Antibody variants against a Micromonospora flavin reductase

The site on this flavin reductase from Micromonospora posed a mixed chemical problem. Its largely helical surface set aliphatic and aromatic side chains among small hydroxyl groups, with acidic and basic residues close by. An antibody had to cover the nonpolar parts without leaving polar groups cut off from water and short of partners.

The target sequence was: MTGGAERSGRRSDEHAPVTPGWSCGSCGEDWPCATRRSRLLEEYGDRATLSIYLGSCLAAATQDLHGSSVTSLQDRFIGWLPRGPRSS

The starting antibody Fv was: VH: QLQLQESGPGLVKPSETLTLTCTVSGGSITSSGDLWVWIRQPPGKGLEWIGHIFGSGLTNYNPSLKSRVTVSVDTSKNQFSLKLNSVAATDTALYYCARINAIGKIYGFDIWGQGTLVTVSS VL: QSALTQPASVSGSPGQSITISCTGTSSDFGAFDVVSWYQQHPGKAPELMIYKVSKRPSGVSDRFSGSKSGNTASLTISGLQAEDEADYYCSSVSQNTAFVFGGGTKLTVL

In silico complex, binder last:
Amino acid sequence: MTGGAERSGRRSDEHAPVTPGWSCGSCGEDWPCATRRSRLLEEYGDRATLSIYLGSCLAAATQDLHGSSVTSLQDRFIGWLPRGPRSS
Amino acid sequence: QLQLQESGPGLVKPSETLTLTCTVSGGSITSSGDLWVWIRQPPGKGLEWIGHIFGSGLTNYNPSLKSRVTVSVDTSKNQFSLKLNSVAATDTALYYCARINAIGKIYGFDIWGQGTLVTVSS
Amino acid sequence: QSALTQPASVSGSPGQSITISCTGTSSDFGAFDVVSWYQQHPGKAPELMIYKVSKRPSGVSDRFSGSKSGNTASLTISGLQAEDEADYYCSSVSQNTAFVFGGGTKLTVL
């Protein structure tokens, strides 16, 4: 299950976002919740692909969440991601 | 096997709206984790990402085009579409639809349509 | 965000090995192992040759190999054949802007 909003109460423990408010449909916390974050890391085989998905969510959330700063939304959607190997 | 086919006009007048459709066959557009993508290539030039849509309807766009572009999905027809407003001569290009299978852990555009040439001319 | 830089052209003789470079200036390029390479023959759509830096899709010859060091990815074609003459594009992910392509490299087989 990838992004997008799903409604109908607790249809499953999918932890999908409820738009336009961007709360978790399963636990009610700000999406992506802790459960969803863990599953996203398992579901996506690499962090760059996951960042594309979450960047798309951020773009949508920026349109929906008028009262939040871009910086706070960037931290919420992207900032929690572990960086890939730090080669230098 | 999964196949993609672009359709739409070959000629569009300046300032009008370009609409292209990509038909998906041999698979479902709503498959979890698939990303449906529009890419263009001006004659004699390189590839440019336009935007993408997940089967859920979630989109993102190239910032240089974001004010003029919309990508949408029609699940009943197993299609996704590109709408580019206010076209100019610089929008003349081959337009490709493509897929990324993120769940299969293949990162890259692994399925492409054949491309359709769109010319913007008076 | 940074563009990916490729040489405009490279050439080689049949049987030789050639390498095409792809250099980014973004820290995201150096941090992620998601570089992909595409071959495009005239009049045809691009075809995925390498993904995730060094992996080949099923059906792609083992003459094609990929690598990355720092901000530079490389596509190497060994045992060069006339059919390898094409345009080659690298691609990767730019932070929050999604996909970027290199400018393309025309490979000529002499």

All structures and binding outcomes described here were computed rather than measured. Antibody residues carry the prefix H: or L: for the heavy or light chain, target residues carry none, and numbering is sequential along each chain.

The first candidate changed V to Y at position L:93 in CDR-L3, where the valine lay against I52. Predicted affinity held level, and the starting design remained the current lead. The tyrosine also met I52, in a shifted pose, suggesting that the ring was accommodated without adding anything useful.

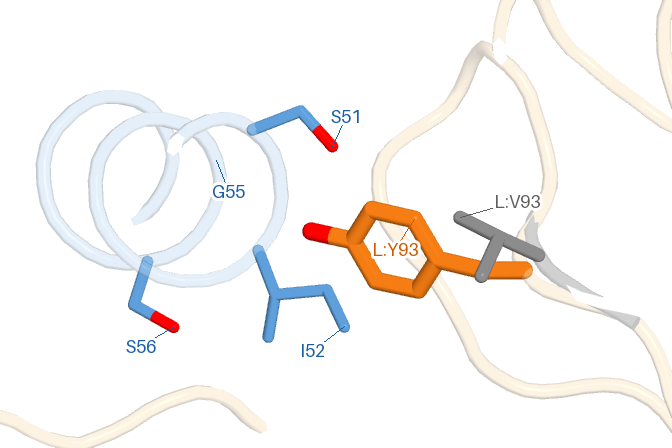
V to Y at position L:93 near S51, I52, G55 and S56, with the old binder overlaid on the new pose, the old side chain gray, the new one orange and the target blue. Here and below, any dashes link polar atoms that lie close in one sampled model; the text follows the consensus of the predictions, so the two can differ.

Also in CDR-L3, F to I at position L:99 replaced a ring that rested on I52. Predicted affinity was about the same, and the change was not kept. The isoleucine made no lasting contact, the pose moved, and H:H52 lost its hydrogen bond to S56. The contacts did not explain why these losses cost so little.

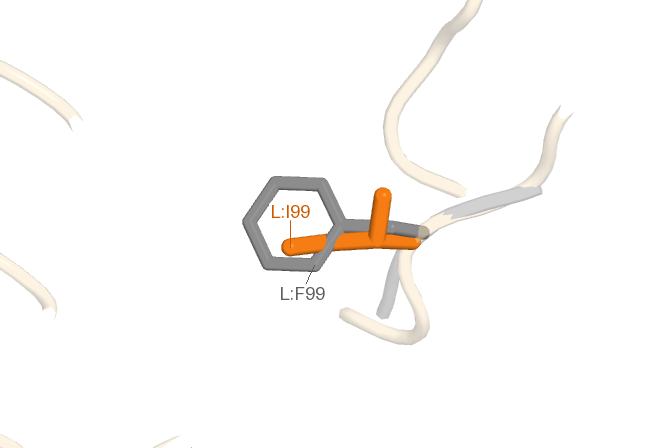
F to I at position L:99, with the old binder overlaid on the new pose and no target residue near enough to draw.

The next candidate combined H to S at position H:52, F to I at position L:32 and F to I at position L:99. The histidine had hydrogen-bonded to S56, and the two rings had touched A48 and I52, respectively. Predicted affinity fell, and no reliable pose emerged. Since the L:99 change had been tolerated alone, the other two changes, or the combination, probably caused the fall.

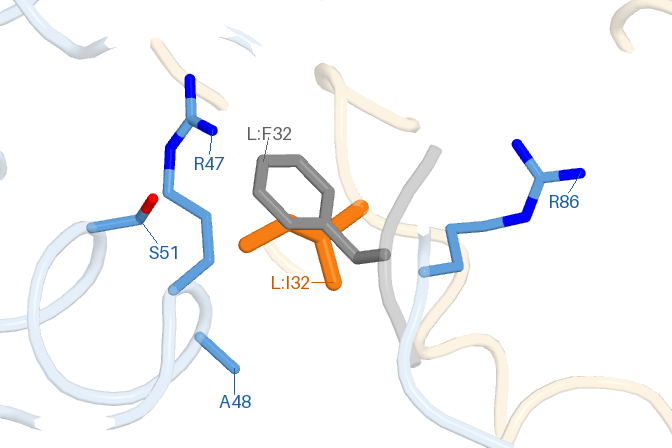
F to I at position L:32 near R47, A48, S51 and R86.

Y to W at position H:107, V to A at position L:34 and F to Y at position L:99 came together. Both old aromatic residues had contacted I52, and the valine had met A48. This set lowered predicted affinity and could not be placed on the target with confidence. Reshaping several nonpolar contacts at once may have spoiled the fit, but no single change could be blamed.

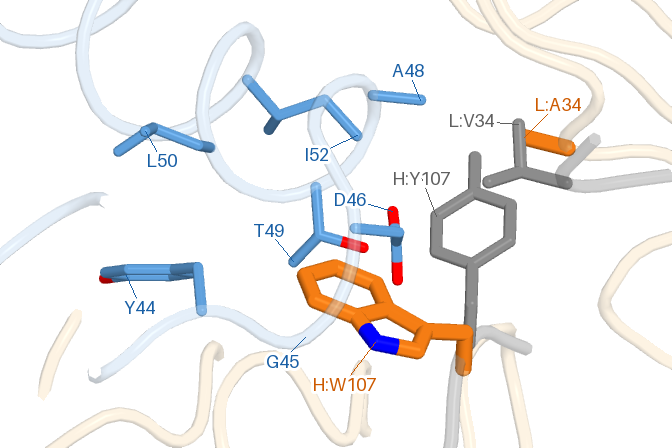
Y to W at position H:107 and V to A at position L:34, overlaid on the earlier pose near Y44, D46, A48, T49 and I52.

Another candidate changed S to T at position H:32, F to N at position H:54 and K to Y at position H:105. The phenylalanine had covered Y53 and S56, while the serine grazed E43 and the lysine grazed E42 and E43. Predicted affinity dropped, leaving the current lead in place. The pose was uncertain, so losing the aromatic contact or the positive charge near the glutamates was only a possible explanation.

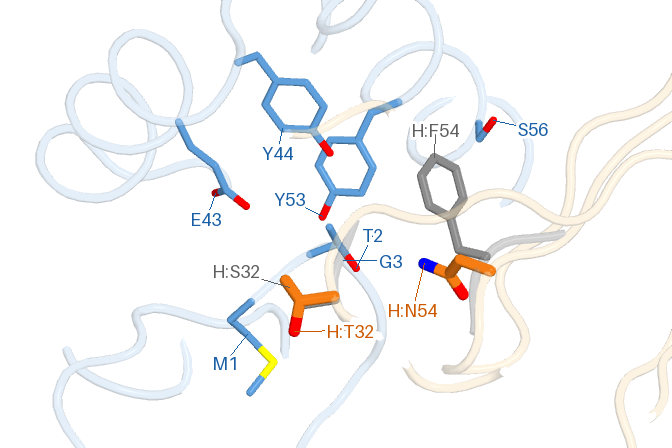
F to N at position H:54 and S to T at position H:32, overlaid on the earlier pose near E43, Y44, Y53 and S56.

Two CDR-H3 changes, A to L at position H:102 and I to K at position H:103, were joined by V to S at position L:34. The old residues had touched Y44, E43 and A48, respectively. Predicted affinity rose sharply, and this candidate became the current lead. H:L102 lay against Y44, T49 and I52 and made a backbone hydrogen bond to T49. H:K103 formed a salt bridge with E43 and leaned on Y44, while L:S34 only brushed A48. Elsewhere, L:A31 reached R83 and L:K52 reached D46. Fuller nonpolar packing and a complementary charge probably helped, although this candidate could not separate their shares.

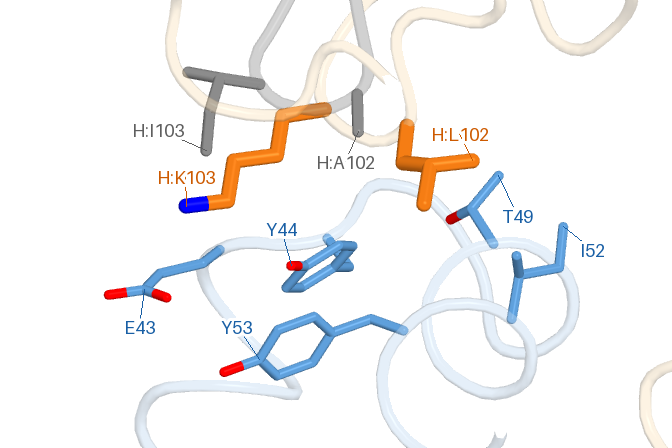
A to L at position H:102 and I to K at position H:103 near E43, Y44, T49, I52 and Y53.

In CDR-L2, K to Y at position L:52 replaced the lysine lying against D46. Predicted affinity fell, so the lysine stayed. The tyrosine met A48 instead, and the antibody adopted a different pose. Removing a positive charge beside the aspartate was a likely cause.

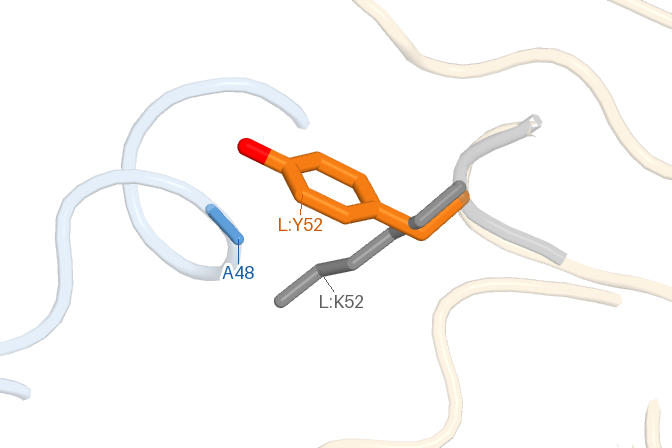
K to Y at position L:52 near A48, with the old binder overlaid on the new pose.

L to H at position H:58 altered a CDR-H2 residue that sat across Y53, S56 and C57. A steep fall in predicted affinity followed, and the change was dropped. No dependable pose was available, but the flat, more polar histidine plausibly fitted poorly on a patch that the leucine had shielded from water.

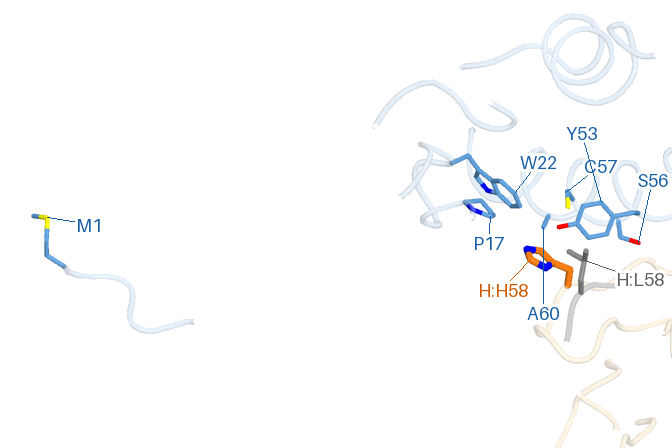
L to H at position H:58 near Y53, S56, C57 and A60.

The following candidate changed K to H at position L:52, the residue next to D46. Predicted affinity fell far below that of the current lead. The histidine touched A48 in a shifted pose, where H:F54 gained contact with S56 and H:N60 hydrogen-bonded to it, but H:L58 left Y53, S56 and C57. Histidine is mostly uncharged at neutral pH, so both replacements at L:52 pointed to a need for positive charge.

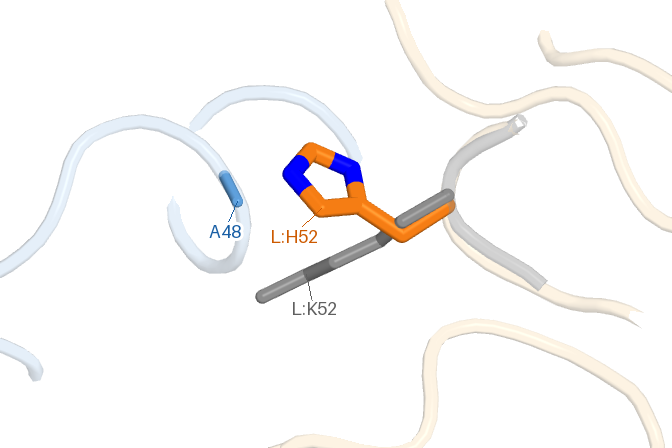
K to H at position L:52 near A48, with the old binder overlaid on the new pose.

In CDR-L1, S to D at position L:34 replaced the serine that skimmed A48. Predicted affinity rose, and the change was carried forward. The aspartate sat more fully against A48, although it lay near the like charge of D46. Better packing may have outweighed the repulsion, but the contacts did not clearly account for the gain.

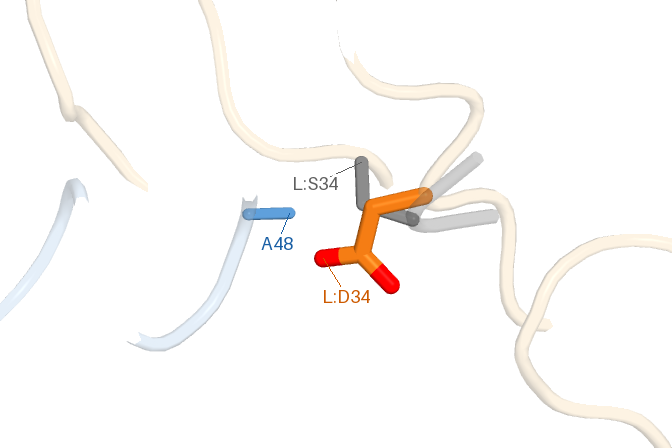
S to D at position L:34 beside A48.

L to A at position H:102, Y to K at position H:107 and A to G at position L:31 were then combined. The leucine had contacted Y44, T49 and I52, the tyrosine by now lay on D46 and T49, and the alanine met R83. Predicted affinity hardly moved, and the current lead stood. H:A102 kept Y44 and the backbone hydrogen bond but lost its packing on T49 and I52. H:K107 retained the tyrosine's contacts and hydrogen-bonded to the Y44 backbone, while L:G31 grazed R83 and G84. Gains and losses may have cancelled.

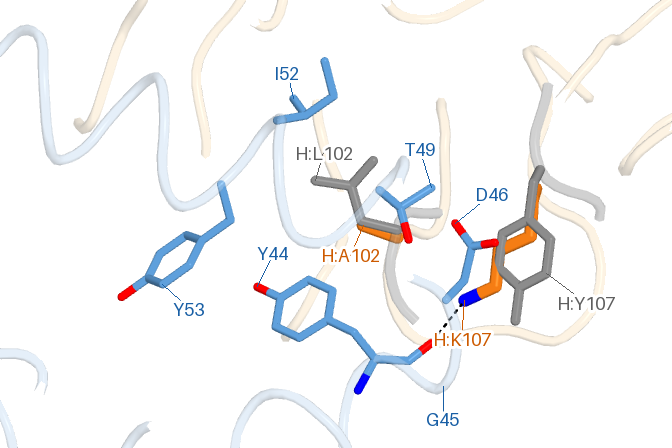
L to A at position H:102 and Y to K at position H:107 near Y44, D46, T49 and I52.

Y to K at position H:107 was next made alone, replacing the ring on D46 and T49. This raised predicted affinity, and the candidate became the current lead. The lysine preserved both contacts and added the hydrogen bond to the Y44 backbone. H:K103 also settled against E43, and L:D34 no longer lay close to D46. A flexible, positively charged donor probably suited this acidic stretch better than tyrosine did.

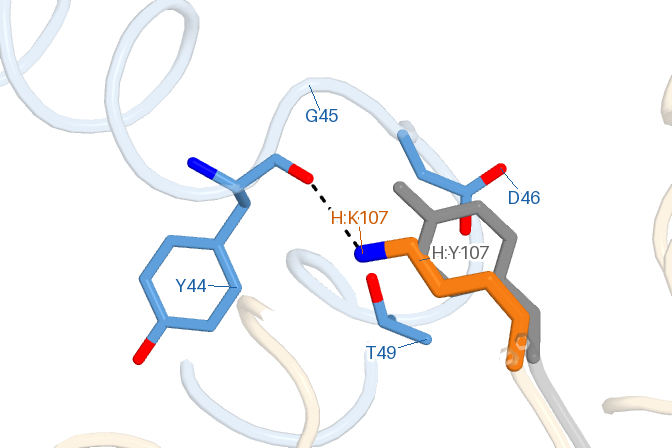
Y to K at position H:107 near Y44, G45, D46 and T49.

On that background, L to A at position H:102 shortened the side chain spanning Y44, T49 and I52. Predicted affinity went down, and the leucine was retained. The alanine still touched Y44 and T49 and kept the backbone hydrogen bond, but it missed I52, and L:K52 lost a salt bridge with D46. The leucine's reach therefore seemed to matter, which also fitted the idea that its removal had masked the benefit of H:K107 earlier.

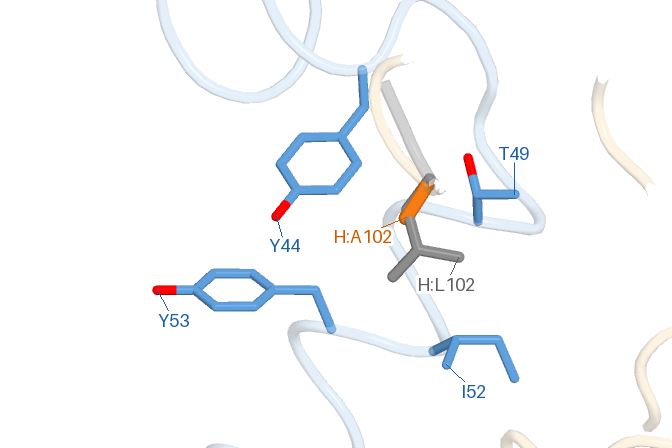
L to A at position H:102 near Y44, T49, I52 and Y53.

A to L at position L:31 enlarged a residue in glancing contact with R83, G84 and P85. Predicted affinity was essentially unchanged, and the alanine stayed. The leucine found no consistent partner on the target, so its extra surface apparently went unused.

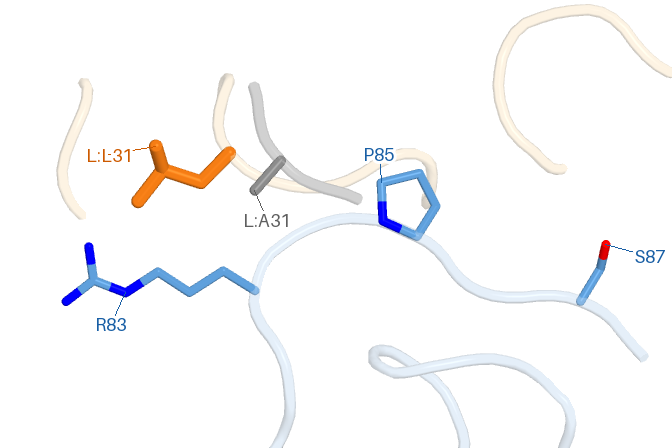
A to L at position L:31 near R83, P85 and S87.

A to G at position L:31 removed the methyl group from the same residue beside R83, G84 and P85. Predicted affinity stayed level with the current lead, and the change was left out. The glycine only brushed G84, consistent with a peripheral position where size mattered little.

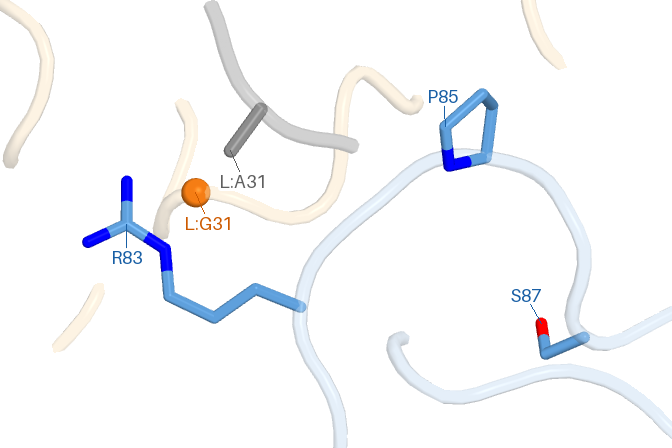
A to G at position L:31 near R83, P85 and S87.

The best design overall carried A to L at position H:102, I to K at position H:103, Y to K at position H:107 and V to D at position L:34, the last by way of serine. Its predicted affinity was far above that of the start, and its interface was modelled with confidence.

Its sequence was: VH: QLQLQESGPGLVKPSETLTLTCTVSGGSITSSGDLWVWIRQPPGKGLEWIGHIFGSGLTNYNPSLKSRVTVSVDTSKNQFSLKLNSVAATDTALYYCARINLKGKIKGFDIWGQGTLVTVSS VL: QSALTQPASVSGSPGQSITISCTGTSSDFGAFDDVSWYQQHPGKAPELMIYKVSKRPSGVSDRFSGSKSGNTASLTISGLQAEDEADYYCSSVSQNTAFVFGGGTKLTVL

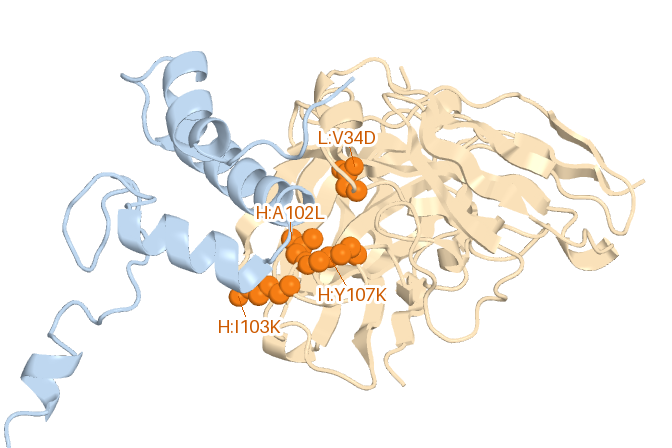
The whole final complex, with the target pale blue, the binder pale orange and the side chains that differ from the start shown as orange spheres.

Taken together, the predictions favored nonpolar packing on the helical surface and positive charge along its acidic edge. They preferred leucine to alanine at H:102, across Y44, T49 and I52, and leucine to histidine at H:58, across Y53, S56 and C57. Lysine suited L:52, paired with D46, and H:107, bonded to the Y44 backbone. H:K103 paired with E43, although that change was never isolated. Against A48, aspartate was preferred to serine at L:34.

The modelled interface also included a hydrogen bond from H:H52 to S56, a salt bridge from L:D28 to R83, and the rings of H:F54 and L:F32 on Y53 and R47. Positions L:31, L:93 and L:99 tolerated the single changes tried but gained nothing from them. The predictions argued against uncharged rings at L:52, a polar ring at H:58 and a short side chain at H:102, and, less specifically, against the combined changes that replaced H:H52, H:F54 or L:F32 or reshaped the contacts with A48 and I52 together.